# Exploring a minibinder for the ribonuclease P protein component

The target is the ribonuclease P protein component from Alteromonadales.

Target sequence: MFDNATPAVSPSFTVLARKNTLSTPRLGITLAKKRIRKAHDRNRLKRLVRESFRHKQHNLPNVDIIVIGKSGADNLSNQEVFATLDKLWKKLNKRCGNS

Starting minibinder: SKSKEEIEEEIDKQTDIVTNYADPVNNILDELFDSDDGDDDDSSSGNGEKKEILKKLNEPFLKNFEKLMELLEALNAADDDDDDDDD

The two are predicted to dock like this:
Amino acid sequence: MFDNATPAVSPSFTVLARKNTLSTPRLGITLAKKRIRKAHDRNRLKRLVRESFRHKQHNLPNVDIIVIGKSGADNLSNQEVFATLDKLWKKLNKRCGNS
Amino acid sequence: SKSKEEIEEEIDKQTDIVTNYADPVNNILDELFDSDDGDDDDSSSGNGEKKEILKKLNEPFLKNFEKLMELLEALNAADDDDDDDDD
Repeated sequence: MFDNATPAVSPSFTVLARKNTLSTPRLGITLAKKRIRKAHDRNRLKRLVRESFRHKQHNLPNVDIIVIGKSGADNLSNQEVFATLDKLWKKLNKRCGNS
Repeated sequence: SKSKEEIEEEIDKQTDIVTNYADPVNNILDELFDSDDGDDDDSSSGNGEKKEILKKLNEPFLKNFEKLMELLEALNAADDDDDDDDD
């Protein structure tokens, strides 16, 4: 009975992962207006998260992932967002086990 | 039946709840996965309690994860996210 949800936390994002029984991964993204006020910033962060996930999904098959944007995430450059997410993906791989 | 605003409000509420569980769970997992550096005697006596705490947090954490995923899927089906804000 290993139905665990696994977090990975940074100052700018919290990422949650859980193994699923589907043949494809799922990605949910939540960027609250109270934390990231401009729609343009929310849309930028969504695009970056989706792009990072696409590059790493070979390492995360059959997982559901939720990415939560925190206050200040919109201040990160594109490169800083990718670096932060990459560290979070590595934590999740370690905690969920490898394929 | 639910409006986009009601779904977004519930997502925000559930996000706050799950974050409250995520922080202590993440801290425990960091300690468990970073224990390669050898331990003093006191450290080894704590691992059983850390795993027990994880078991107690796991059920509410999973429940909130599932609810949040359902809400996000409902929001995506509403298909209304790039609206009027960024003229």

All structures and binding effects described here are computed predictions, not measurements.

## 1. What does V18I+F33L+L68Y do to the starting binder?

Predicted affinity is lower, so the starting design remains the baseline, the best design so far. Binder I18 still rests against target L16, but L33 largely loses the phenylalanine's contact with target R95. On helix 3, Y68 keeps touching target I66, reaches target I68 and hydrogen-bonds to target T30. These added contacts do not explain the decline.

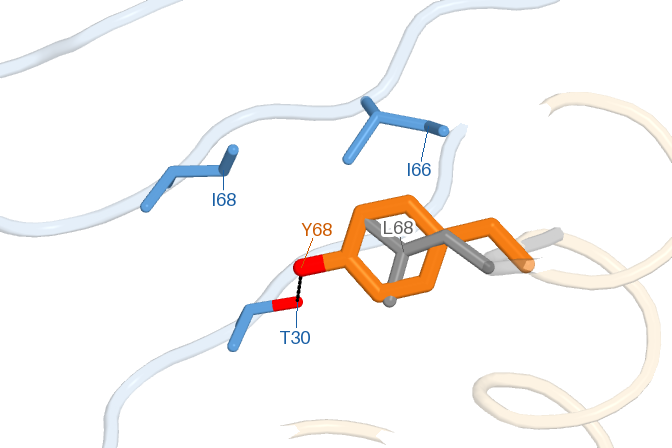
L68Y beside target T30, I66 and I68, with the old side chain gray, the new one orange and target residues blue. Dashes in these pictures mark polar contacts in a single prediction; the text counts only contacts that most of the models share.

## 2. How does D23E+D86S fare?

The modelled interaction is about as strong as before, and the baseline stays. Binder D23 in helix 1 only grazes target V9, as D86 in the tail does target A39 and H40. Neither replacement holds a steady contact, so there is probably little to lose here.

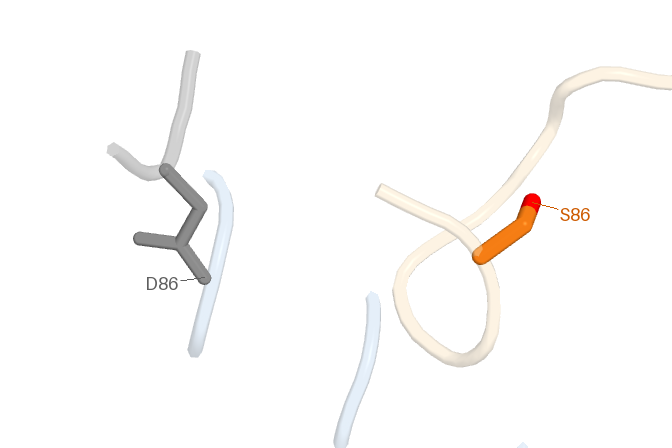
D86S, with the old binder laid onto the new pose and no target residue near enough to draw.

## 3. What follows from D81A+D85A+D86N?

Predicted affinity hardly moves, and the candidate is set aside. These acids, at the end of helix 3 and in the tail, have at most fleeting target contacts, as do their neutral replacements. A salt bridge appears between binder D79 and target K46 without net benefit.

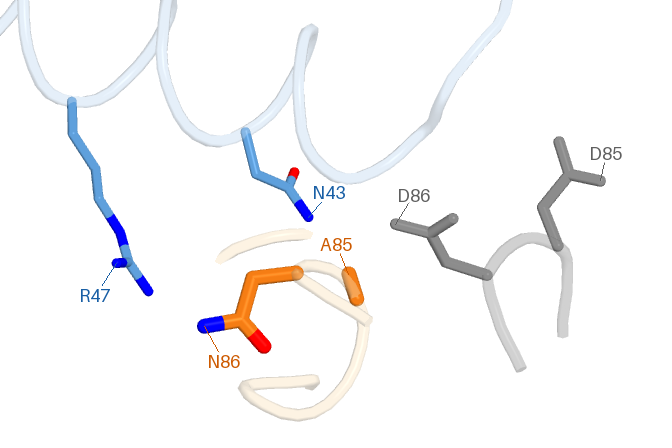
D86N and D85A near target N43 and R47, with the old binder laid onto the new pose.

## 4. Does F33M+F61Y change the picture?

By the model, binding is about equally likely, so neither replacement is kept. Binder M33 lies against target K94 and R95. Y61 preserves the phenylalanine's packing on target A5, T6, P7 and L16, while adding hydrogen bonds to the target backbone at T6 and A17. Their value may be offset by the cost of stripping water from a hydroxyl.

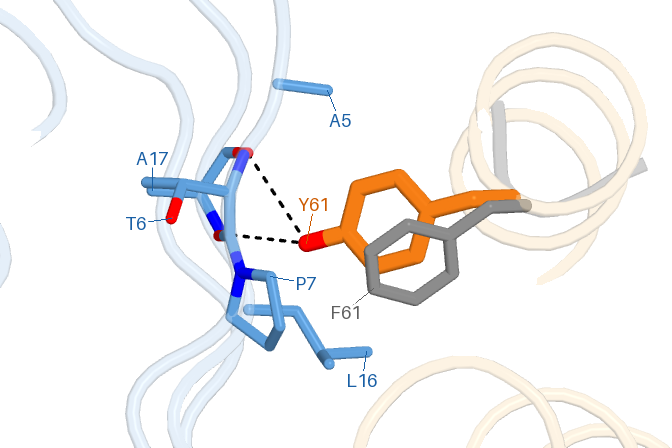
F61Y among target A5, T6, P7, L16 and A17.

## 5. How does the model judge D16P+D85R?

It predicts essentially unchanged binding, and the baseline holds. Proline in helix 1 removes the salt bridges from binder D16 to target K34 and R35, and binder D12 also loses its bridge to K34. R85 finds no steady partner. These ion pairs seem dispensable, perhaps because water competes for them.

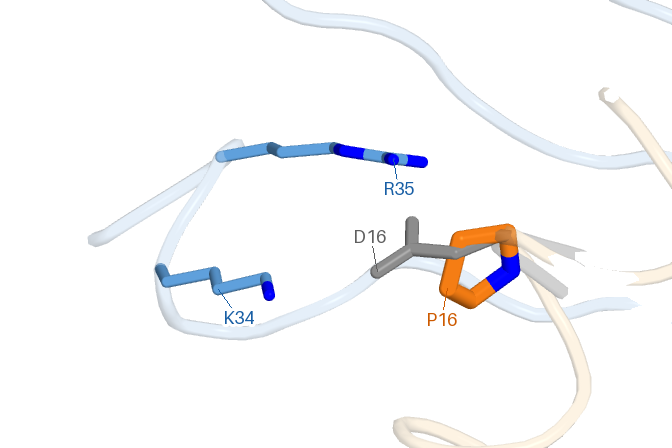
D16P near target K34 and R35.

## 6. What happens with L29M+F65D+D81R?

Predicted affinity is far lower, and the candidate is dropped. Binder F65 on helix 3 spreads across target A5, L16, A17, R18, D64 and I66, whereas aspartate only brushes part of that patch. M29 exchanges target P7 for T6 while keeping R95, and R81 has no steady contact. Trading a large hydrophobic ring for a small charged group is the likeliest cause, though it is not tested alone.

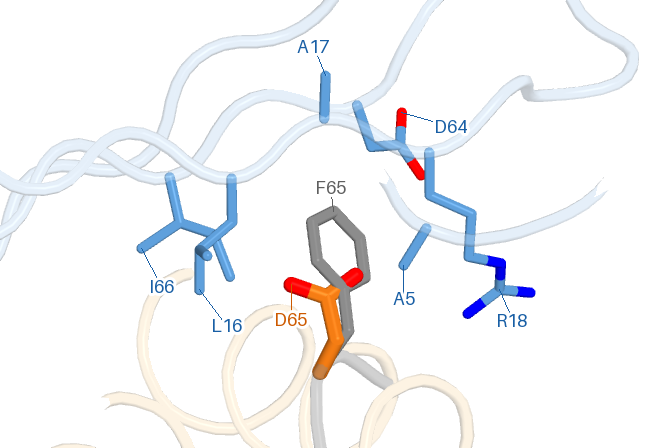
F65D facing target A5, L16, A17, R18, D64 and I66.

## 7. Where does D12M+N26D+D30N lead?

Modelled binding stays level, leaving the baseline in place. Along helix 1, M12 lies against target K34 and R35 without the former salt bridges. Binder N30 hydrogen-bonds to target R95, while D26 takes over the bridges that D30 made to target K91 and R95. Moving the charge one helical turn may simply preserve the attraction.

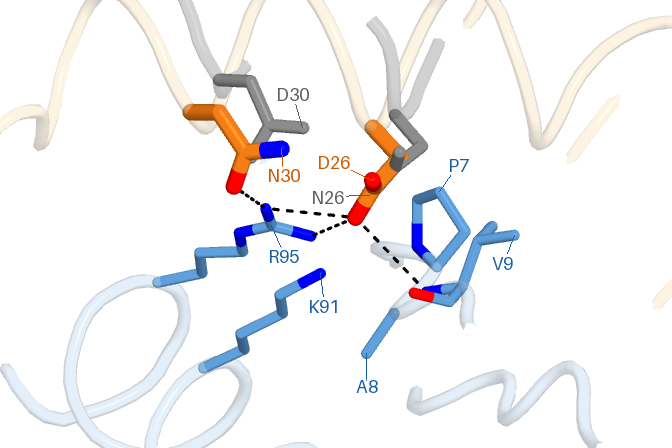
N26D and D30N with target P7, A8, V9, K91 and R95.

## 8. What is the effect of N58D+M69Y+D82G?

There is no clear shift in predicted affinity, and nothing is carried forward. Binder Y69 retains the methionine's contacts with target D64 and I66, and adds packing and a hydrogen bond to target R26. D58 keeps a hydrogen bond to target N4 but loses the one to the target's D3 backbone. G82 has no steady contact. Gains and losses may cancel.

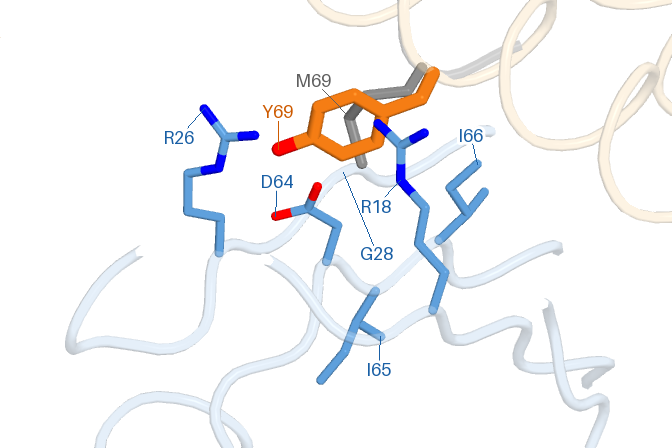
M69Y beside target R18, R26, G28, D64, I65 and I66.

## 9. How about E73R+D86P?

The modelled interaction is much the same, so the baseline stands. Binder E73 on helix 3 forms a salt bridge with target R26; arginine instead lies against that residue, positive charge beside positive charge. P86 merely skims target A39. Tolerance of the reversal suggests that this bridge contributes little.

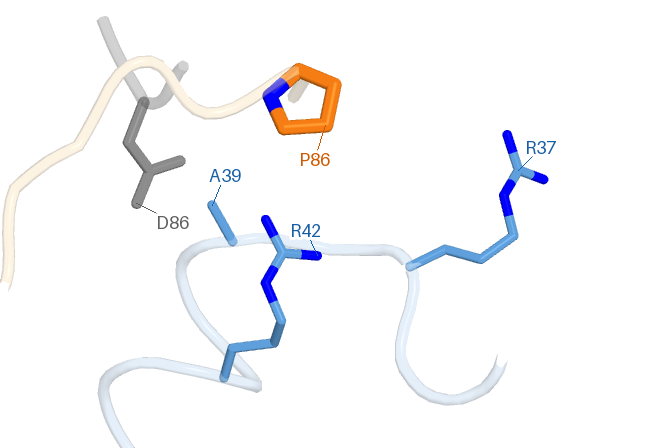
D86P near target R37, A39 and R42, with the old binder laid onto the new pose.

## 10. What comes of I11V+F61Y+E73K?

Binding is predicted to stay about the same, and these replacements are left behind. Binder position 11 only grazes target T30 with either side chain. Y61 again hydrogen-bonds to the target backbone at T6 and A17, and K73 puts a like charge near target R26. Both echo earlier candidates, suggesting some latitude at these positions.

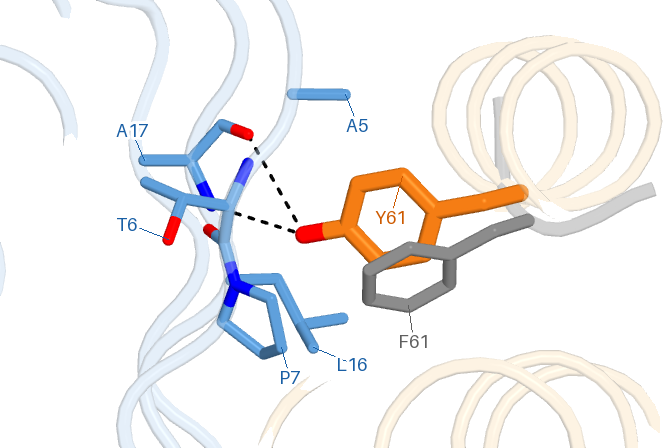
F61Y with target A5, T6, P7, L16 and A17.

## 11. How does E8Q+L68D+D86H compare?

This candidate is predicted to weaken binding and is discarded. Binder positions 8 and 86 go from marginal contacts to no steady ones, while D68 nearly loses the leucine's hold on target I66. A carboxylate is a poor partner for that hydrophobic strand residue. Since the candidate containing L68Y also declines, leucine's size and nonpolar character may both matter.

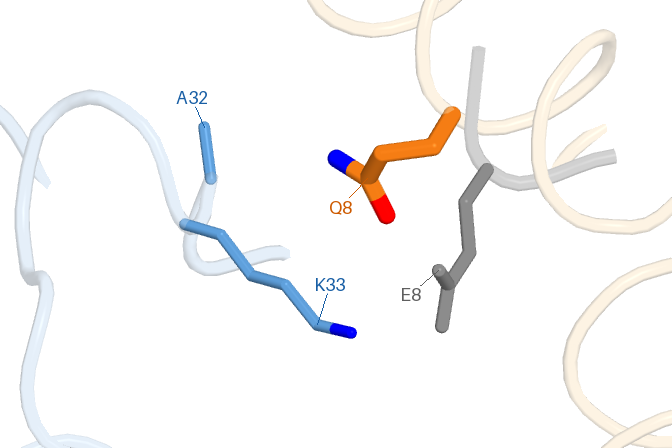
E8Q near target A32 and K33.

## 12. What does E8D+F33E+D82Y bring?

Predicted affinity is higher, and this candidate becomes the baseline. Binder F33 packs against target R95, whereas E33 forms a salt bridge with it. Neither D8 nor Y82 contacts the target steadily. Charge pairing is a plausible explanation, since leucine and methionine at 33 come with no gain, but the glutamate is never tested alone.

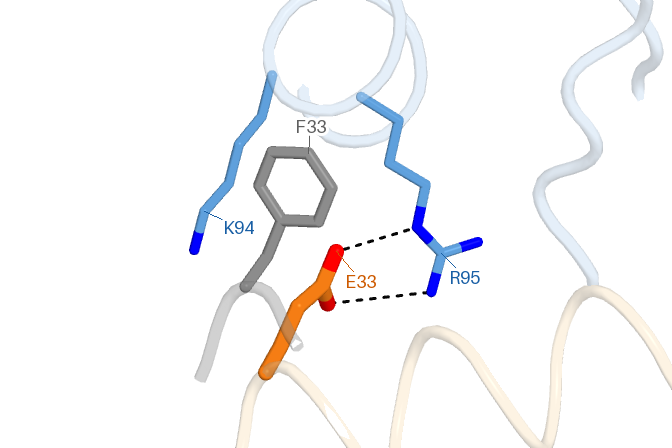
F33E beside target K94 and R95.

## 13. What happens when D30N+M69F is added?

The modelled interaction gets stronger, and both replacements join the baseline. Binder F69 keeps the contacts with target D64 and I66 and extends to target R26. N30 trades salt bridges to target K91 and R95 for a hydrogen bond to R95, which still pairs with binder E33.

Broader packing or less crowding of negative charges could help. Credit is uncertain, however: D30N and the similar M69Y each appear in earlier candidates with no net gain.

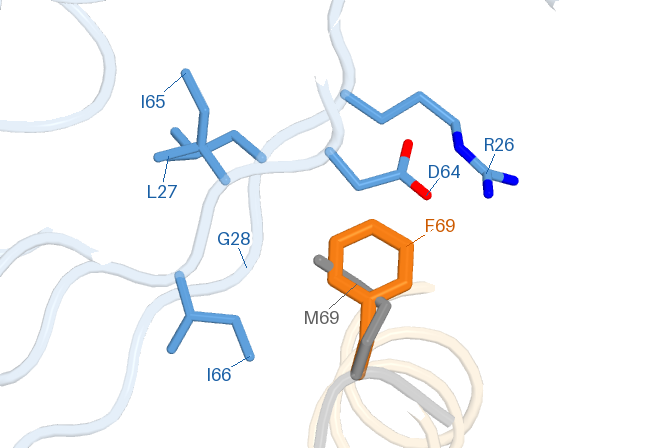
M69F against target R26, L27, G28, D64, I65 and I66.

## 14. How does V25W+N58E+F65Y turn out?

The candidate is less likely to bind, by the model, and is not adopted. Binder W25 reaches beyond target P7 to F2, A5 and T6, while E58 leaves target D3 and N4 for F2. Y65 keeps most of the phenylalanine's packing and hydrogen-bonds to the target backbone at L16 and D64. Binder F61 loses target P7, so the added bulk may disturb the fit.

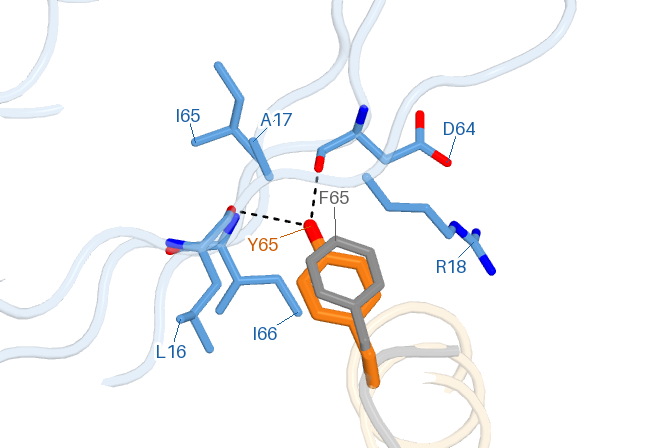
F65Y among target L16, A17, R18, D64, I65 and I66.

## 15. What does T15Y+D79N do?

It is predicted to weaken binding greatly, so the baseline is retained. There, binder T15 on helix 1 hydrogen-bonds to target T30 and nestles against it and target I68. Tyrosine keeps I68 but trades T30 for target R35, and neighbouring binder D16 loses its bridge to target K34. Position 79 has no steady contact either way, which suggests that the ring is too large for the threonine's site.

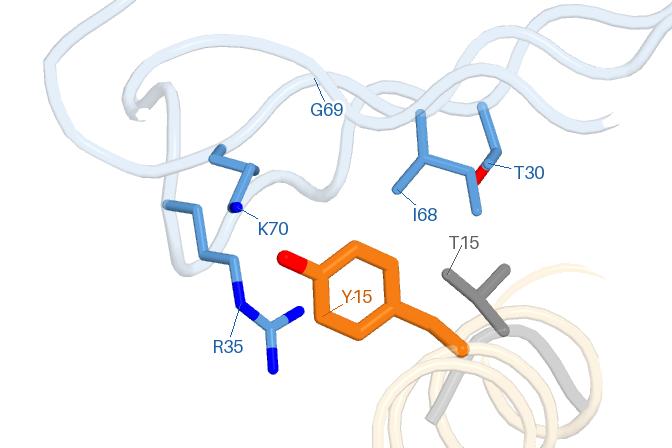
T15Y near target T30, R35, I68, G69 and K70.

## 16. What is the result of L29R+L62H?

Modelled affinity is lower, and neither replacement is kept. Binder R29 gives up the leucine's packing on target P7 and brings positive charge close to target R95. H62 hydrogen-bonds to target R18 and shifts from target D3 to F2. Repulsion at R95 may outweigh the new bond, although the histidine could also be responsible.

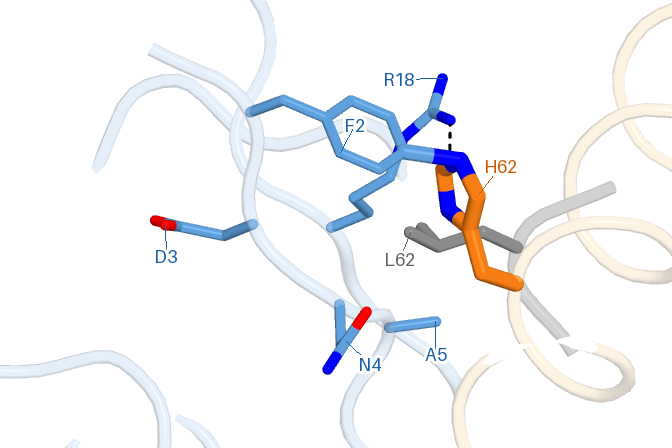
L62H with target F2, D3, N4, A5 and R18.

## 17. How does L62P+F65V perform?

The modelled interaction gets much weaker, and the baseline is unchanged. Binder V65 touches only target A5, abandoning the patch from L16 through R18, along with D64 and I66. P62 loses target D3 and R18 and settles on N4 and A5. Valine is probably too small to cover the strands, and proline may also distort helix 3.

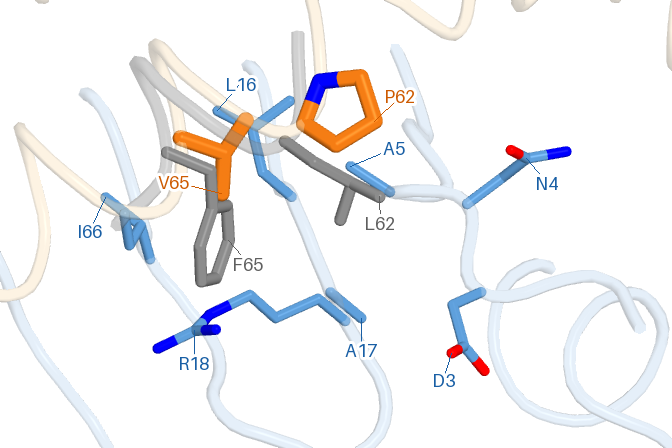
F65V and L62P near target D3, N4, A5, L16, A17, R18 and I66.

## What this target wants from a binder

The best design is candidate 13, which carries E8D+D30N+F33E+M69F+D82Y relative to the start and has a confidently predicted interface.

Final sequence: SKSKEEIDEEIDKQTDIVTNYADPVNNILNELEDSDDGDDDDSSSGNGEKKEILKKLNEPFLKNFEKLFELLEALNAADDDYDDDDD

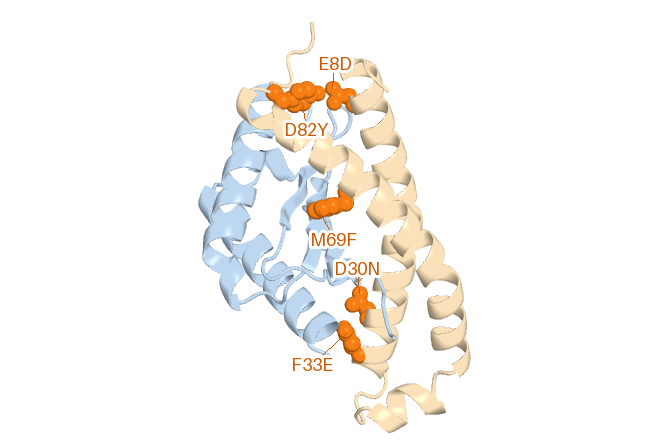
The final complex, with the target pale blue, the binder pale orange and side chains that differ from the start as orange spheres.

Because replacements always come in groups, these preferences are inferences. The predictions favor a hydrophobic face on binder helix 3, laid across the target's strands. F65 appears central, covering target L16, R18 and I66; every candidate that replaces it declines. Around it, they favor an aromatic ring at binder 61, leucine at 62 and 68, and phenylalanine at 69, reaching target R26.

On binder helix 1, the predictions favor small, polar T15 against target T30, and nonpolar V25 and L29 against target P7. Target R95 is best served by hydrogen bonds from binder N26 and N30 and an acid at 33. The binder's acidic tail and its salt bridges at 12, 16 and 73 seem to matter less.

The changes to avoid, by the model, are acids at binder 65 or 68, a small side chain at 65, bulky rings at 15 or 68, positive charge at 29, and proline at 62.